Side-chain preferences of a minibinder against Deinococcus 7,8-dihydroneopterin aldolase

The surface that the binder covered on 7,8-dihydroneopterin aldolase, a folate biosynthesis enzyme from Deinococcus, comprised a short helical segment, the adjoining strands and a loop of mostly nonpolar residues. The 68-residue minibinder met it chiefly with a four-stranded sheet. No experimental measurements were used, and all structures and binding effects described here were computational predictions.

Target sequence: MNSRVVLQGLEFFARHGVFAAETELGARFVVDAELHYPFADLNDDLSGAVNYAEAYALIAQLVTQERFDLIETLAARIARGLLAAHLPLQRVTVRVHKPAAPVAGIFRDIYAELTLDRETQSA

Starting binder sequence: RSHRRLVREFFLLDLDNNAAMYKITKDEYIDLVKRAGREDILSQEKYAAFNFELDGKQYQLVSREREE

Computed backbone of the complex, before any changes:
Amino acid sequence: MNSRVVLQGLEFFARHGVFAAETELGARFVVDAELHYPFADLNDDLSGAVNYAEAYALIAQLVTQERFDLIETLAARIARGLLAAHLPLQRVTVRVHKPAAPVAGIFRDIYAELTLDRETQSA
Amino acid sequence: RSHRRLVREFFLLDLDNNAAMYKITKDEYIDLVKRAGREDILSQEKYAAFNFELDGKQYQLVSREREE
Repeated sequence: MNSRVVLQGLEFFARHGVFAAETELGARFVVDAELHYPFADLNDDLSGAVNYAEAYALIAQLVTQERFDLIETLAARIARGLLAAHLPLQRVTVRVHKPAAPVAGIFRDIYAELTLDRETQSA
Repeated sequence: RSHRRLVREFFLLDLDNNAAMYKITKDEYIDLVKRAGREDILSQEKYAAFNFELDGKQYQLVSREREE
């Protein structure tokens, strides 16, 4: 399967991180989410699709209303939340970016990426 | 009839010292922005941050707006 909707460059202000500066000042975070599901039988009807407005709202809730030390943890929580909330999803890829990470170095970006497949249930 | 006062704060983080945080003045912030060659970020935003190097040392400059 190679069909997906991408939510790209979702910007949030949040306090994820292990440094005191991160928890006291906060930082900008960017999230990308690739929502993989079949397009073939949608019949121009939202009922068989992933509602990307609802996906956005879930991401925003997790990023802004919870706090984690690691962006890896946040990426995993978003991926699991999206799969649980959106039954058509078969695979999700999540990237959580911290472009102004307070670590020594000059860089364009630092991000964590996770791809998670829907588990096939065994009878 | 009262309304919340908005304040803008400026910080310098010493990235070579565990992101140690120092509150600085607006004038110091503007000077450092210019020395870093980043006048592009002086536009009005609620939050701005960038990493830069000055004289071989690593820093982050932060500007934020908050309600007092």

The target helix presented Ala20, Ala21, Glu24 and Leu25, the strands presented Phe13, Ala27 and Arg28, and the loop ran from Ala100 to Phe107. Each design was compared with the parent sequence, meaning the best obtained up to that point. Mutations always refer to the binder.

The first design combined Leu13→Phe, Phe52→Ile and Gln60→Met. Binder Leu13 had rested on target Ala21, Phe52 had grazed target Ile106, and Gln60 had hydrogen-bonded to the backbone of target Ala100. With these mutations, affinity was predicted to decrease, and the parent was kept. No reliable binding pose emerged. Methionine could not reproduce the glutamine's hydrogen bond, but any of the mutations might have been responsible.

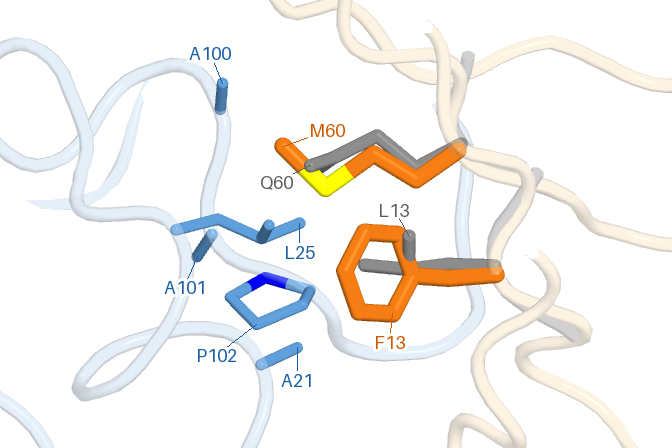
Gln60→Met and Leu13→Phe, overlaid on the parent's pose near target Ala21, Leu25 and Ala100, with old side chains in gray, new ones in orange and target residues in blue. In every panel, a dashed line is a polar contact in that particular model; the description keeps to bonds found in a majority of the models.

The next design carried Phe11→Leu, Asn51→Arg and Arg64→Gln. Binder Phe11 and Arg64 had both lain against target Leu25, with Arg64 also bonding to the backbone of target Glu24 and sitting near the like-charged target Arg15. Asn51 had hydrogen-bonded to the backbone of target Val103 and Gly105. Predicted binding deteriorated, and the design was discarded. Again the binder could not be placed with confidence. A long arginine might have been unable to replace the short amide at 51, although that mutation was not isolated.

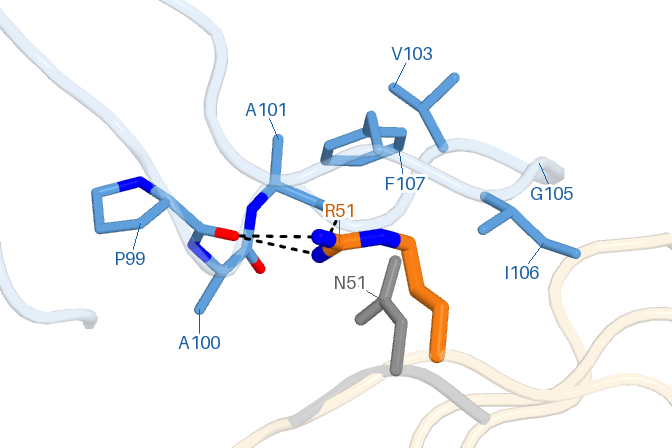
Asn51→Arg beside the target loop, including Val103 and Gly105.

Val33→Ala and Gln58→Phe were introduced together. Binder Val33, in a helix, had made no lasting target contact, whereas Gln58 had touched target Ala104 and bonded to the backbone of Gly105. The computed effect on binding was strongly favorable, and this design became the parent. Ala33 remained off the interface, while Phe58 gave up the hydrogen bond and lay across target Ala104, Gly105 and Ile106. An aromatic face covering this exposed nonpolar stretch was a plausible explanation, though a contribution from Ala33 could not be excluded.

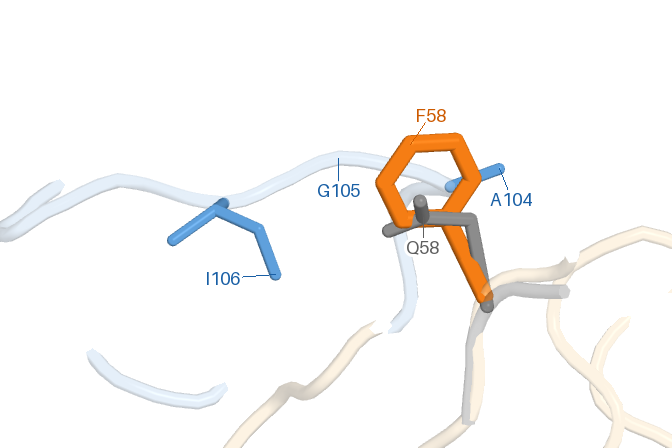
Gln58→Phe with target Ala104, Gly105 and Ile106.

Met21→Leu altered a binder residue that had contacted Ala21, Glu24 and Leu25 of the target helix. Predicted binding strength seemed level with that of the parent, which was retained. Leucine kept Glu24 and Leu25 but no longer reached target Ala21. Elsewhere, binder Val62 met target Leu25 and binder Asn18 met target Phe19. One medium-sized hydrophobic side chain apparently served about as well as another.

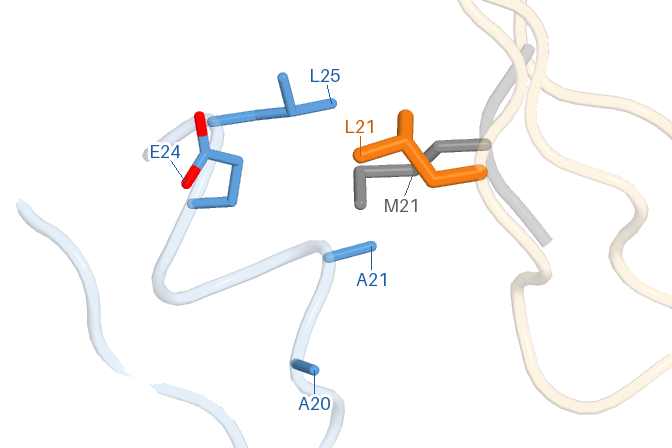
Met21→Leu with target Ala20, Ala21, Glu24 and Leu25.

Met21→Trp was then paired with Tyr47→Glu, which replaced a binder ring that had rested on target Phe13, Ala27 and Arg28. The modelled grip on the target was looser than before, and neither mutation was kept. Trp21 preserved the methionine's contacts, but Glu47 made no persistent contact, despite the opposite charge offered by target Arg28. Loss of the tyrosine's packing was the likelier cause, although the tryptophan was not tested alone.

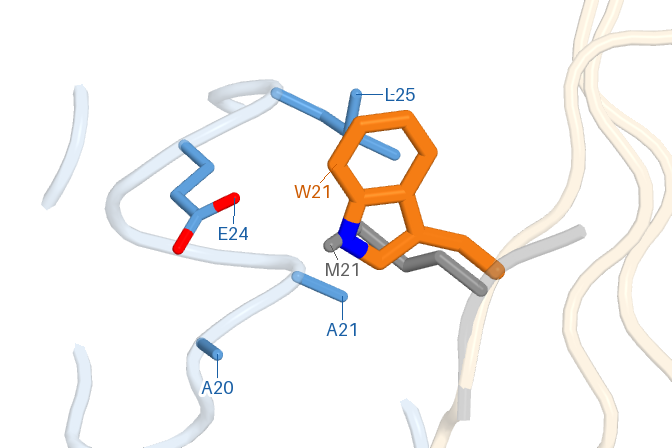
Met21→Trp with target Ala20, Ala21, Glu24 and Leu25.

Ala49→Thr enlarged a binder residue that had only brushed target Ala100. According to the prediction, the binder was about as good at holding the target as before, and the parent stood. Threonine packed against Ala100, and binder Asn18 again met target Phe19. The added contact was presumably too modest to matter.

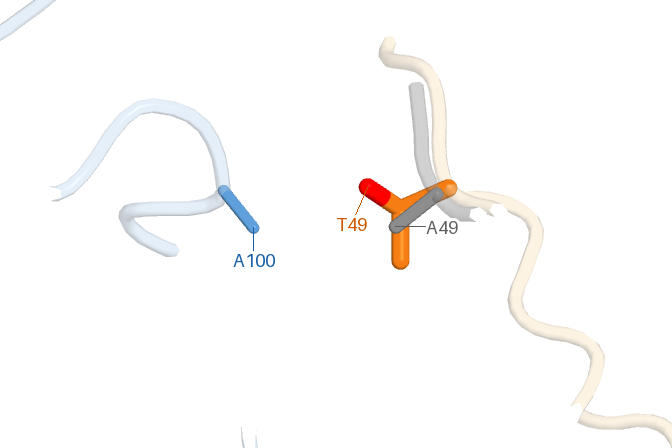
Ala49→Thr with target Ala100.

Leu15→Phe changed a binder loop residue that had nestled against target Pro102, Val103 and Ala104. With this mutation, affinity was expected to fall sharply, and it was rejected. Phenylalanine touched the same residues, so the contacts did not explain the loss. A rigid, flat ring may have fitted this bend in the target loop less well than the smaller, branched leucine.

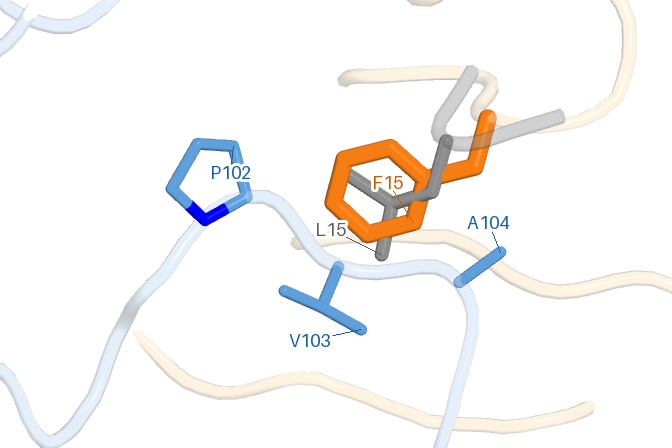
Leu15→Phe with target Pro102, Val103 and Ala104.

Leu15→His changed the same position and was accompanied by Arg64→Ile. In the parent, binder Arg64 had packed on target Leu25 and bonded to the backbone of Glu24 and Leu25, close to target Arg15. Predicted binding weakened, so the parent was kept. His15 retained the leucine's contacts and bonded to the backbone of target Val103, but binder Asn51 lost its own bond to that residue. Ile64 scarcely reached target Leu25, and binder Asn18 met target Phe19. The histidine might simply have displaced an existing hydrogen bond, though the two mutations could not be separated.

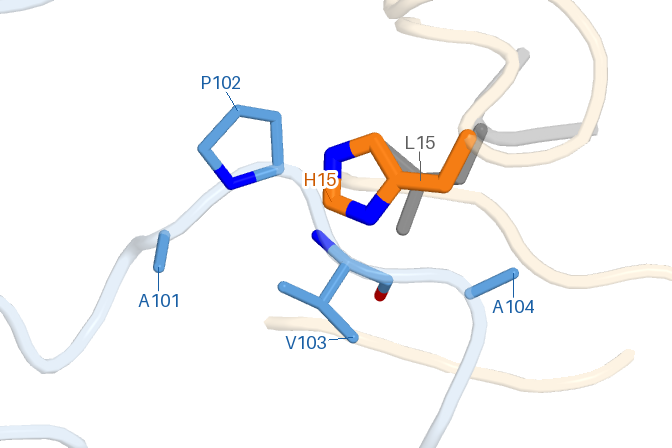
Leu15→His with target Ala101, Pro102, Val103 and Ala104.

Asn51→Trp, made alone, replaced the binder amide that had bonded to the backbone of target Val103 and Gly105. Its computed effect on binding was severely detrimental, and it was not carried forward. The model yielded no dependable pose. Together with the earlier arginine design, this suggested that the position required a compact polar group able to meet the loop backbone at short range.

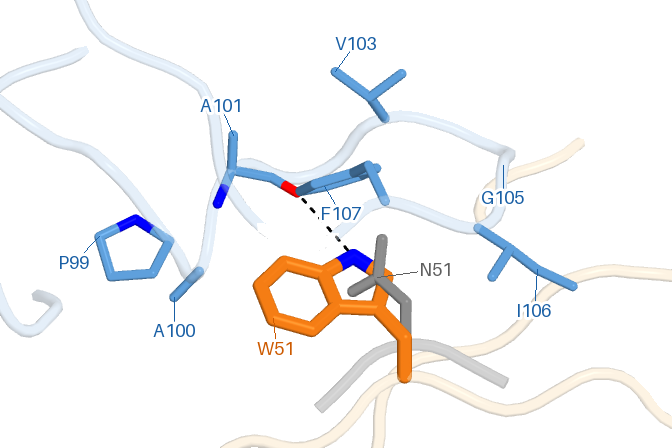
Asn51→Trp beside the target loop, including Val103 and Gly105.

Phe11→Val reduced the size of a binder residue lying against target Leu25. Predicted binding strength appeared comparable to that of the parent, which remained in place. Valine still reached Leu25, so the full ring seemed unnecessary. The contact between binder Asn18 and target Phe19 appeared once more, and its recurrence after unrelated mutations suggested that it had little bearing on the outcomes.

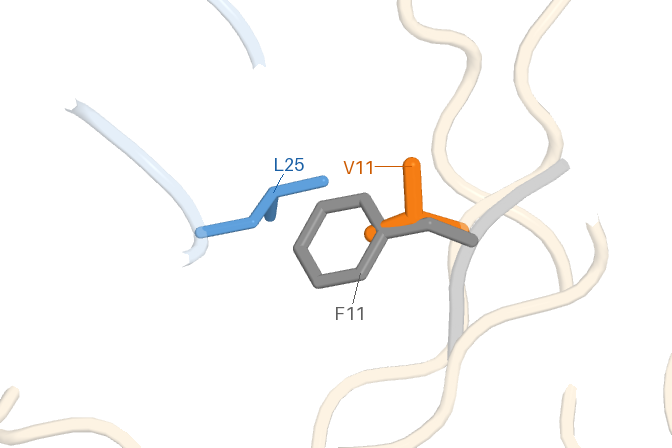
Phe11→Val with target Leu25.

Phe52→Trp enlarged a binder residue that had made only glancing contact with target Ile106. The predicted hold on the target was looser than before, and the mutation was dropped. Tryptophan touched Ile106 no more than phenylalanine had. The contacts offered no explanation, although the larger ring might have disturbed the binder's own packing.

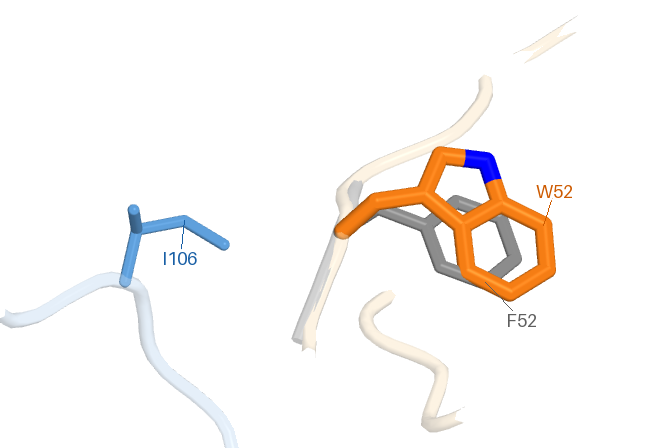
Phe52→Trp with target Ile106.

Leu15→Phe was next combined with Phe58→His. Binder Leu15 had covered target Pro102 to Ala104, and Phe58 had covered Ala104 to Ile106. According to the prediction, the pair made the binder much worse at holding the target, and both were discarded. Phe15 kept the leucine's contacts, whereas His58 touched only Ala104. Because Leu15→Phe had caused a large predicted loss alone, the histidine's share could not be judged from this design.

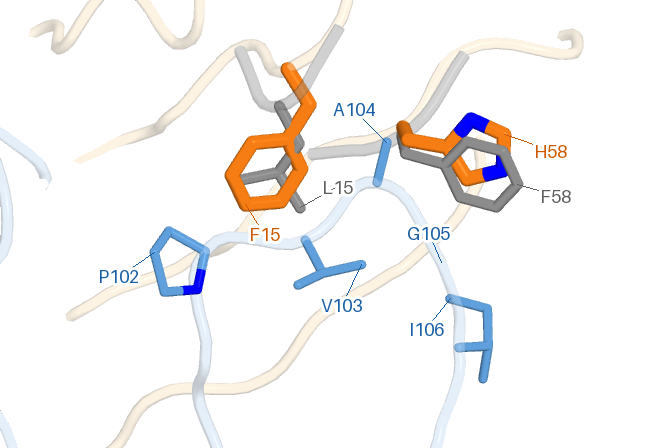
Leu15→Phe and Phe58→His with target Pro102 to Ile106.

Ala49→Arg placed a long, charged side chain where the binder's alanine had just skimmed target Ala100. Affinity was expected to stay roughly put, and the parent was retained. Arginine bonded to the backbone of target Ala21 and Gly26 and packed against Ala27 and Ala100. Binder Tyr47 gained a bond to the backbone of target Arg28 and Asn18 met target Phe19, while binder Met21 lost contact with target Glu24. The cost of ordering and desolvating an arginine may have offset the new interactions.

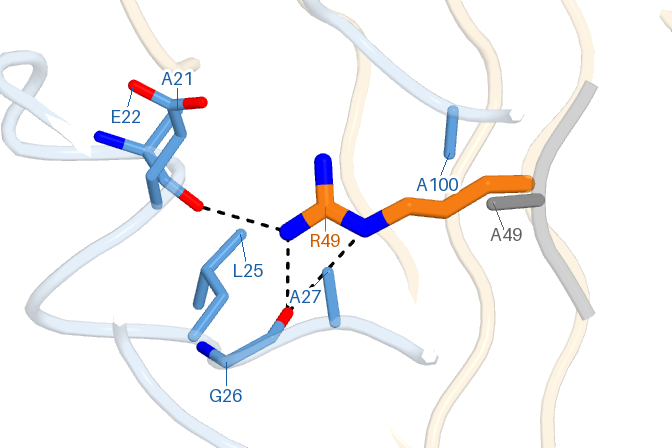
Ala49→Arg with target Ala21, Gly26, Ala27 and Ala100.

Another design combined Phe58→Arg, Gln60→Lys and Arg64→Met. These binder positions had supplied, respectively, the packing over target Ala104 to Ile106, the bond to the Ala100 backbone, and the contacts with Glu24 and Leu25. Predicted binding deteriorated greatly, and the parent was kept. No credible pose was obtained. Charged side chains facing the largely nonpolar target loop were a possible cause, but no single mutation could be blamed.

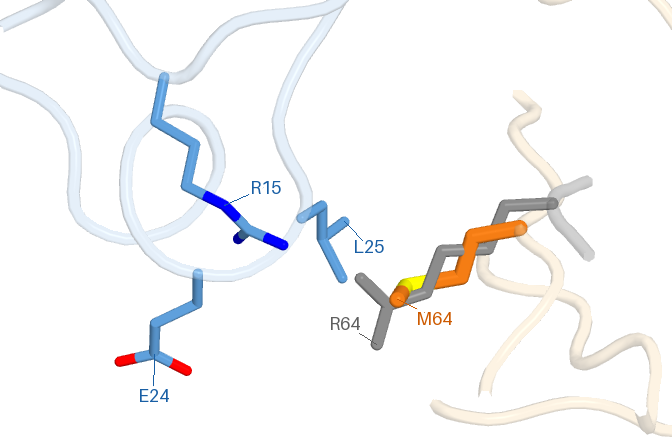
Arg64→Met, overlaid on the parent's pose, with target Arg15, Glu24 and Leu25.

Ala19→Val enlarged a binder strand residue that had rested on target Pro102. The modelled effect on binding was favorable, and this design became the parent. Valine kept Pro102 and also reached target Phe19. Its branched side chain probably filled nonpolar space between the two rings, and valine is also generally well suited to a strand.

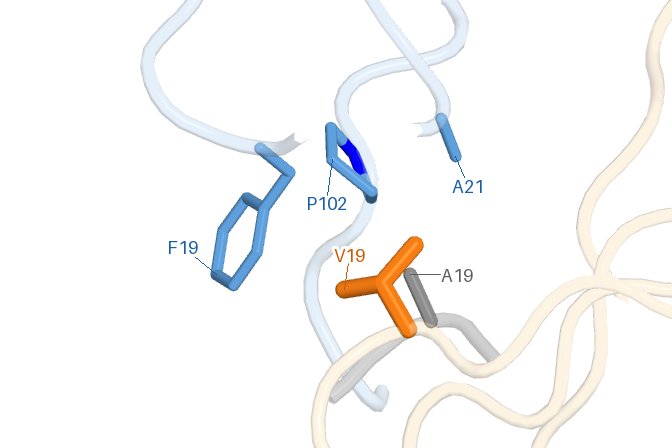
Ala19→Val with target Phe19, Ala21 and Pro102.

Phe58→His was then made alone, replacing the binder ring that had spanned target Ala104, Gly105 and Ile106. Predicted binding strength was far lower than for the parent, which was retained. The complex could not be modelled with confidence. This isolated position 58 as important and suggested that a smaller, more polar ring could not substitute for the hydrophobic face of phenylalanine.

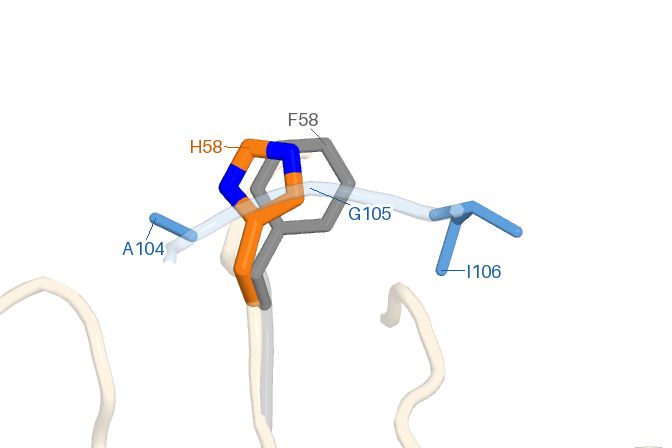
Phe58→His, overlaid on the parent's pose, with target Ala104, Gly105 and Ile106.

Val19→Gly and Phe58→Tyr altered the binder residues that had packed on target Phe19 and Pro102 and on Ala104 to Ile106, respectively. The computed grip was weaker than before, and neither mutation was adopted. Tyr58 preserved the phenylalanine's contacts, whereas Gly19 lost both partners and only grazed target Ala21. Removal of the valine side chain was the more evident explanation, but a cost from the tyrosine hydroxyl remained possible.

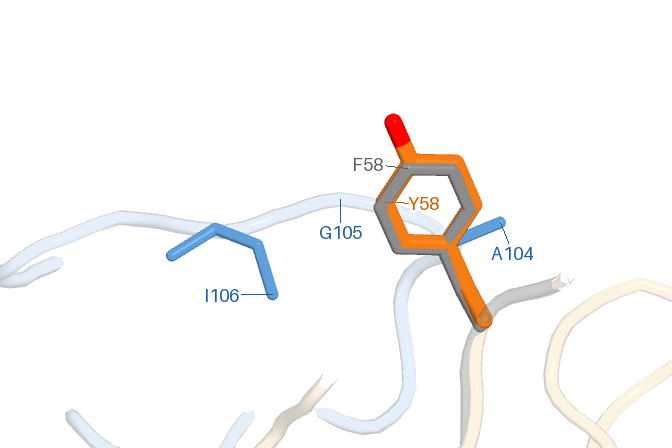
Phe58→Tyr with target Ala104, Gly105 and Ile106.

Met21→Phe, Glu45→Pro and Arg64→Ile were introduced together. Binder Met21 had contacted target Ala21, Glu24 and Leu25, and Glu45, in a loop, had had no stable target partner. Arg64 had packed on target Leu25 and formed a salt bridge and a backbone hydrogen bond with Glu24, while lying near target Arg15. According to the prediction, the binder became better at holding the target, and this design became the parent.

Phe21 extended the methionine's contacts to target Ala20, Ile64 packed on target Phe13 and Leu25, and Pro45 stayed clear of the interface. Binder Arg66 took over the bond to the Glu24 backbone, along with the proximity to target Arg15, so the like-charge pairing had moved rather than vanished. Broader nonpolar coverage of the helix might explain the gain. No mutation was isolated, however, and Ile64 had packed poorly in the earlier His15 design.

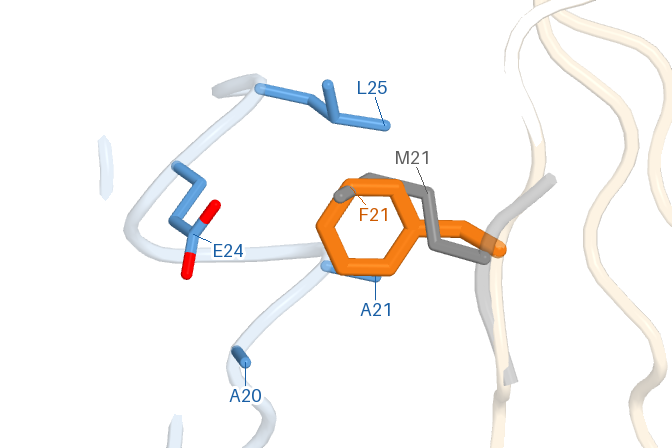
Met21→Phe with target Ala20, Ala21, Glu24 and Leu25.

Leu15→Arg put a charged side chain in place of the binder leucine on target Pro102, Val103 and Ala104. Affinity was predicted to decrease steeply, and the parent was kept. Arginine retained those contacts and bonded to the backbone of target Val103 and Gly105, but binder Asn51 lost its bonds to both. Arginine thus appeared to compete with Asn51. Like phenylalanine and histidine, it probably also fitted the site less well than leucine.

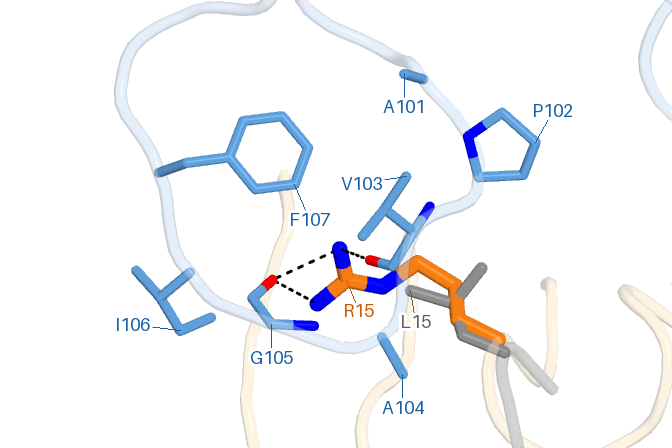
Leu15→Arg with target Ala101 to Phe107.

The best design overall therefore carried Ala19→Val, Met21→Phe, Val33→Ala, Glu45→Pro, Gln58→Phe and Arg64→Ile. It was predicted to bind far better than the starting sequence, with a confidently modelled interface.

Final binder sequence: RSHRRLVREFFLLDLDNNVAFYKITKDEYIDLAKRAGREDILSQPKYAAFNFELDGKFYQLVSIEREE

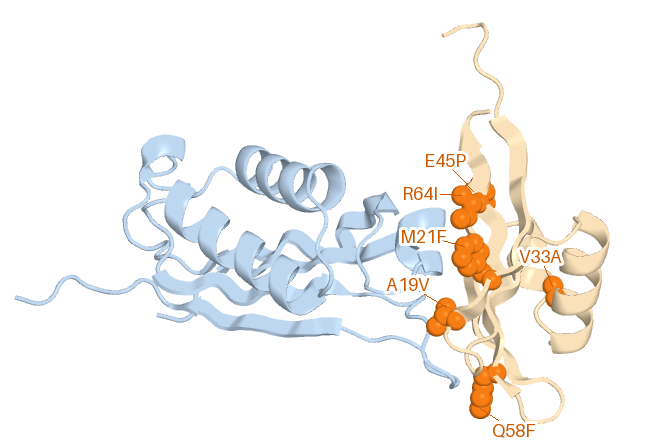
The whole final complex, with the target in pale blue, the binder in pale orange and side chains that differed from the start as orange spheres.

Taken together, the predictions favored nonpolar coverage of the target's loop and helix, supported by hydrogen bonds to its backbone. At the loop, the clearest preferences were for binder leucine at 15, a compact amide at 51, phenylalanine at 58, and valine at 19 to bridge target Phe19 and Pro102. Binder Gln60, bonded to target Ala100, and Tyr47, lying over target Phe13, Ala27 and Arg28, also seemed worth preserving, although they were changed only in combination. Around the target helix, the best design placed hydrophobic residues at binder positions 11, 13, 21 and 64, with Arg66 bonding to the backbone of target Glu24 and Leu25. Positions 11 and 21 tolerated some variation in size, and 49 accepted threonine or arginine without evident benefit.

The predictions disfavored rings or charge at binder position 15, bulk at 51, tryptophan at 52 and histidine at 58. They also gave no advantage to new hydrogen bonds that took the target backbone away from binder Asn51.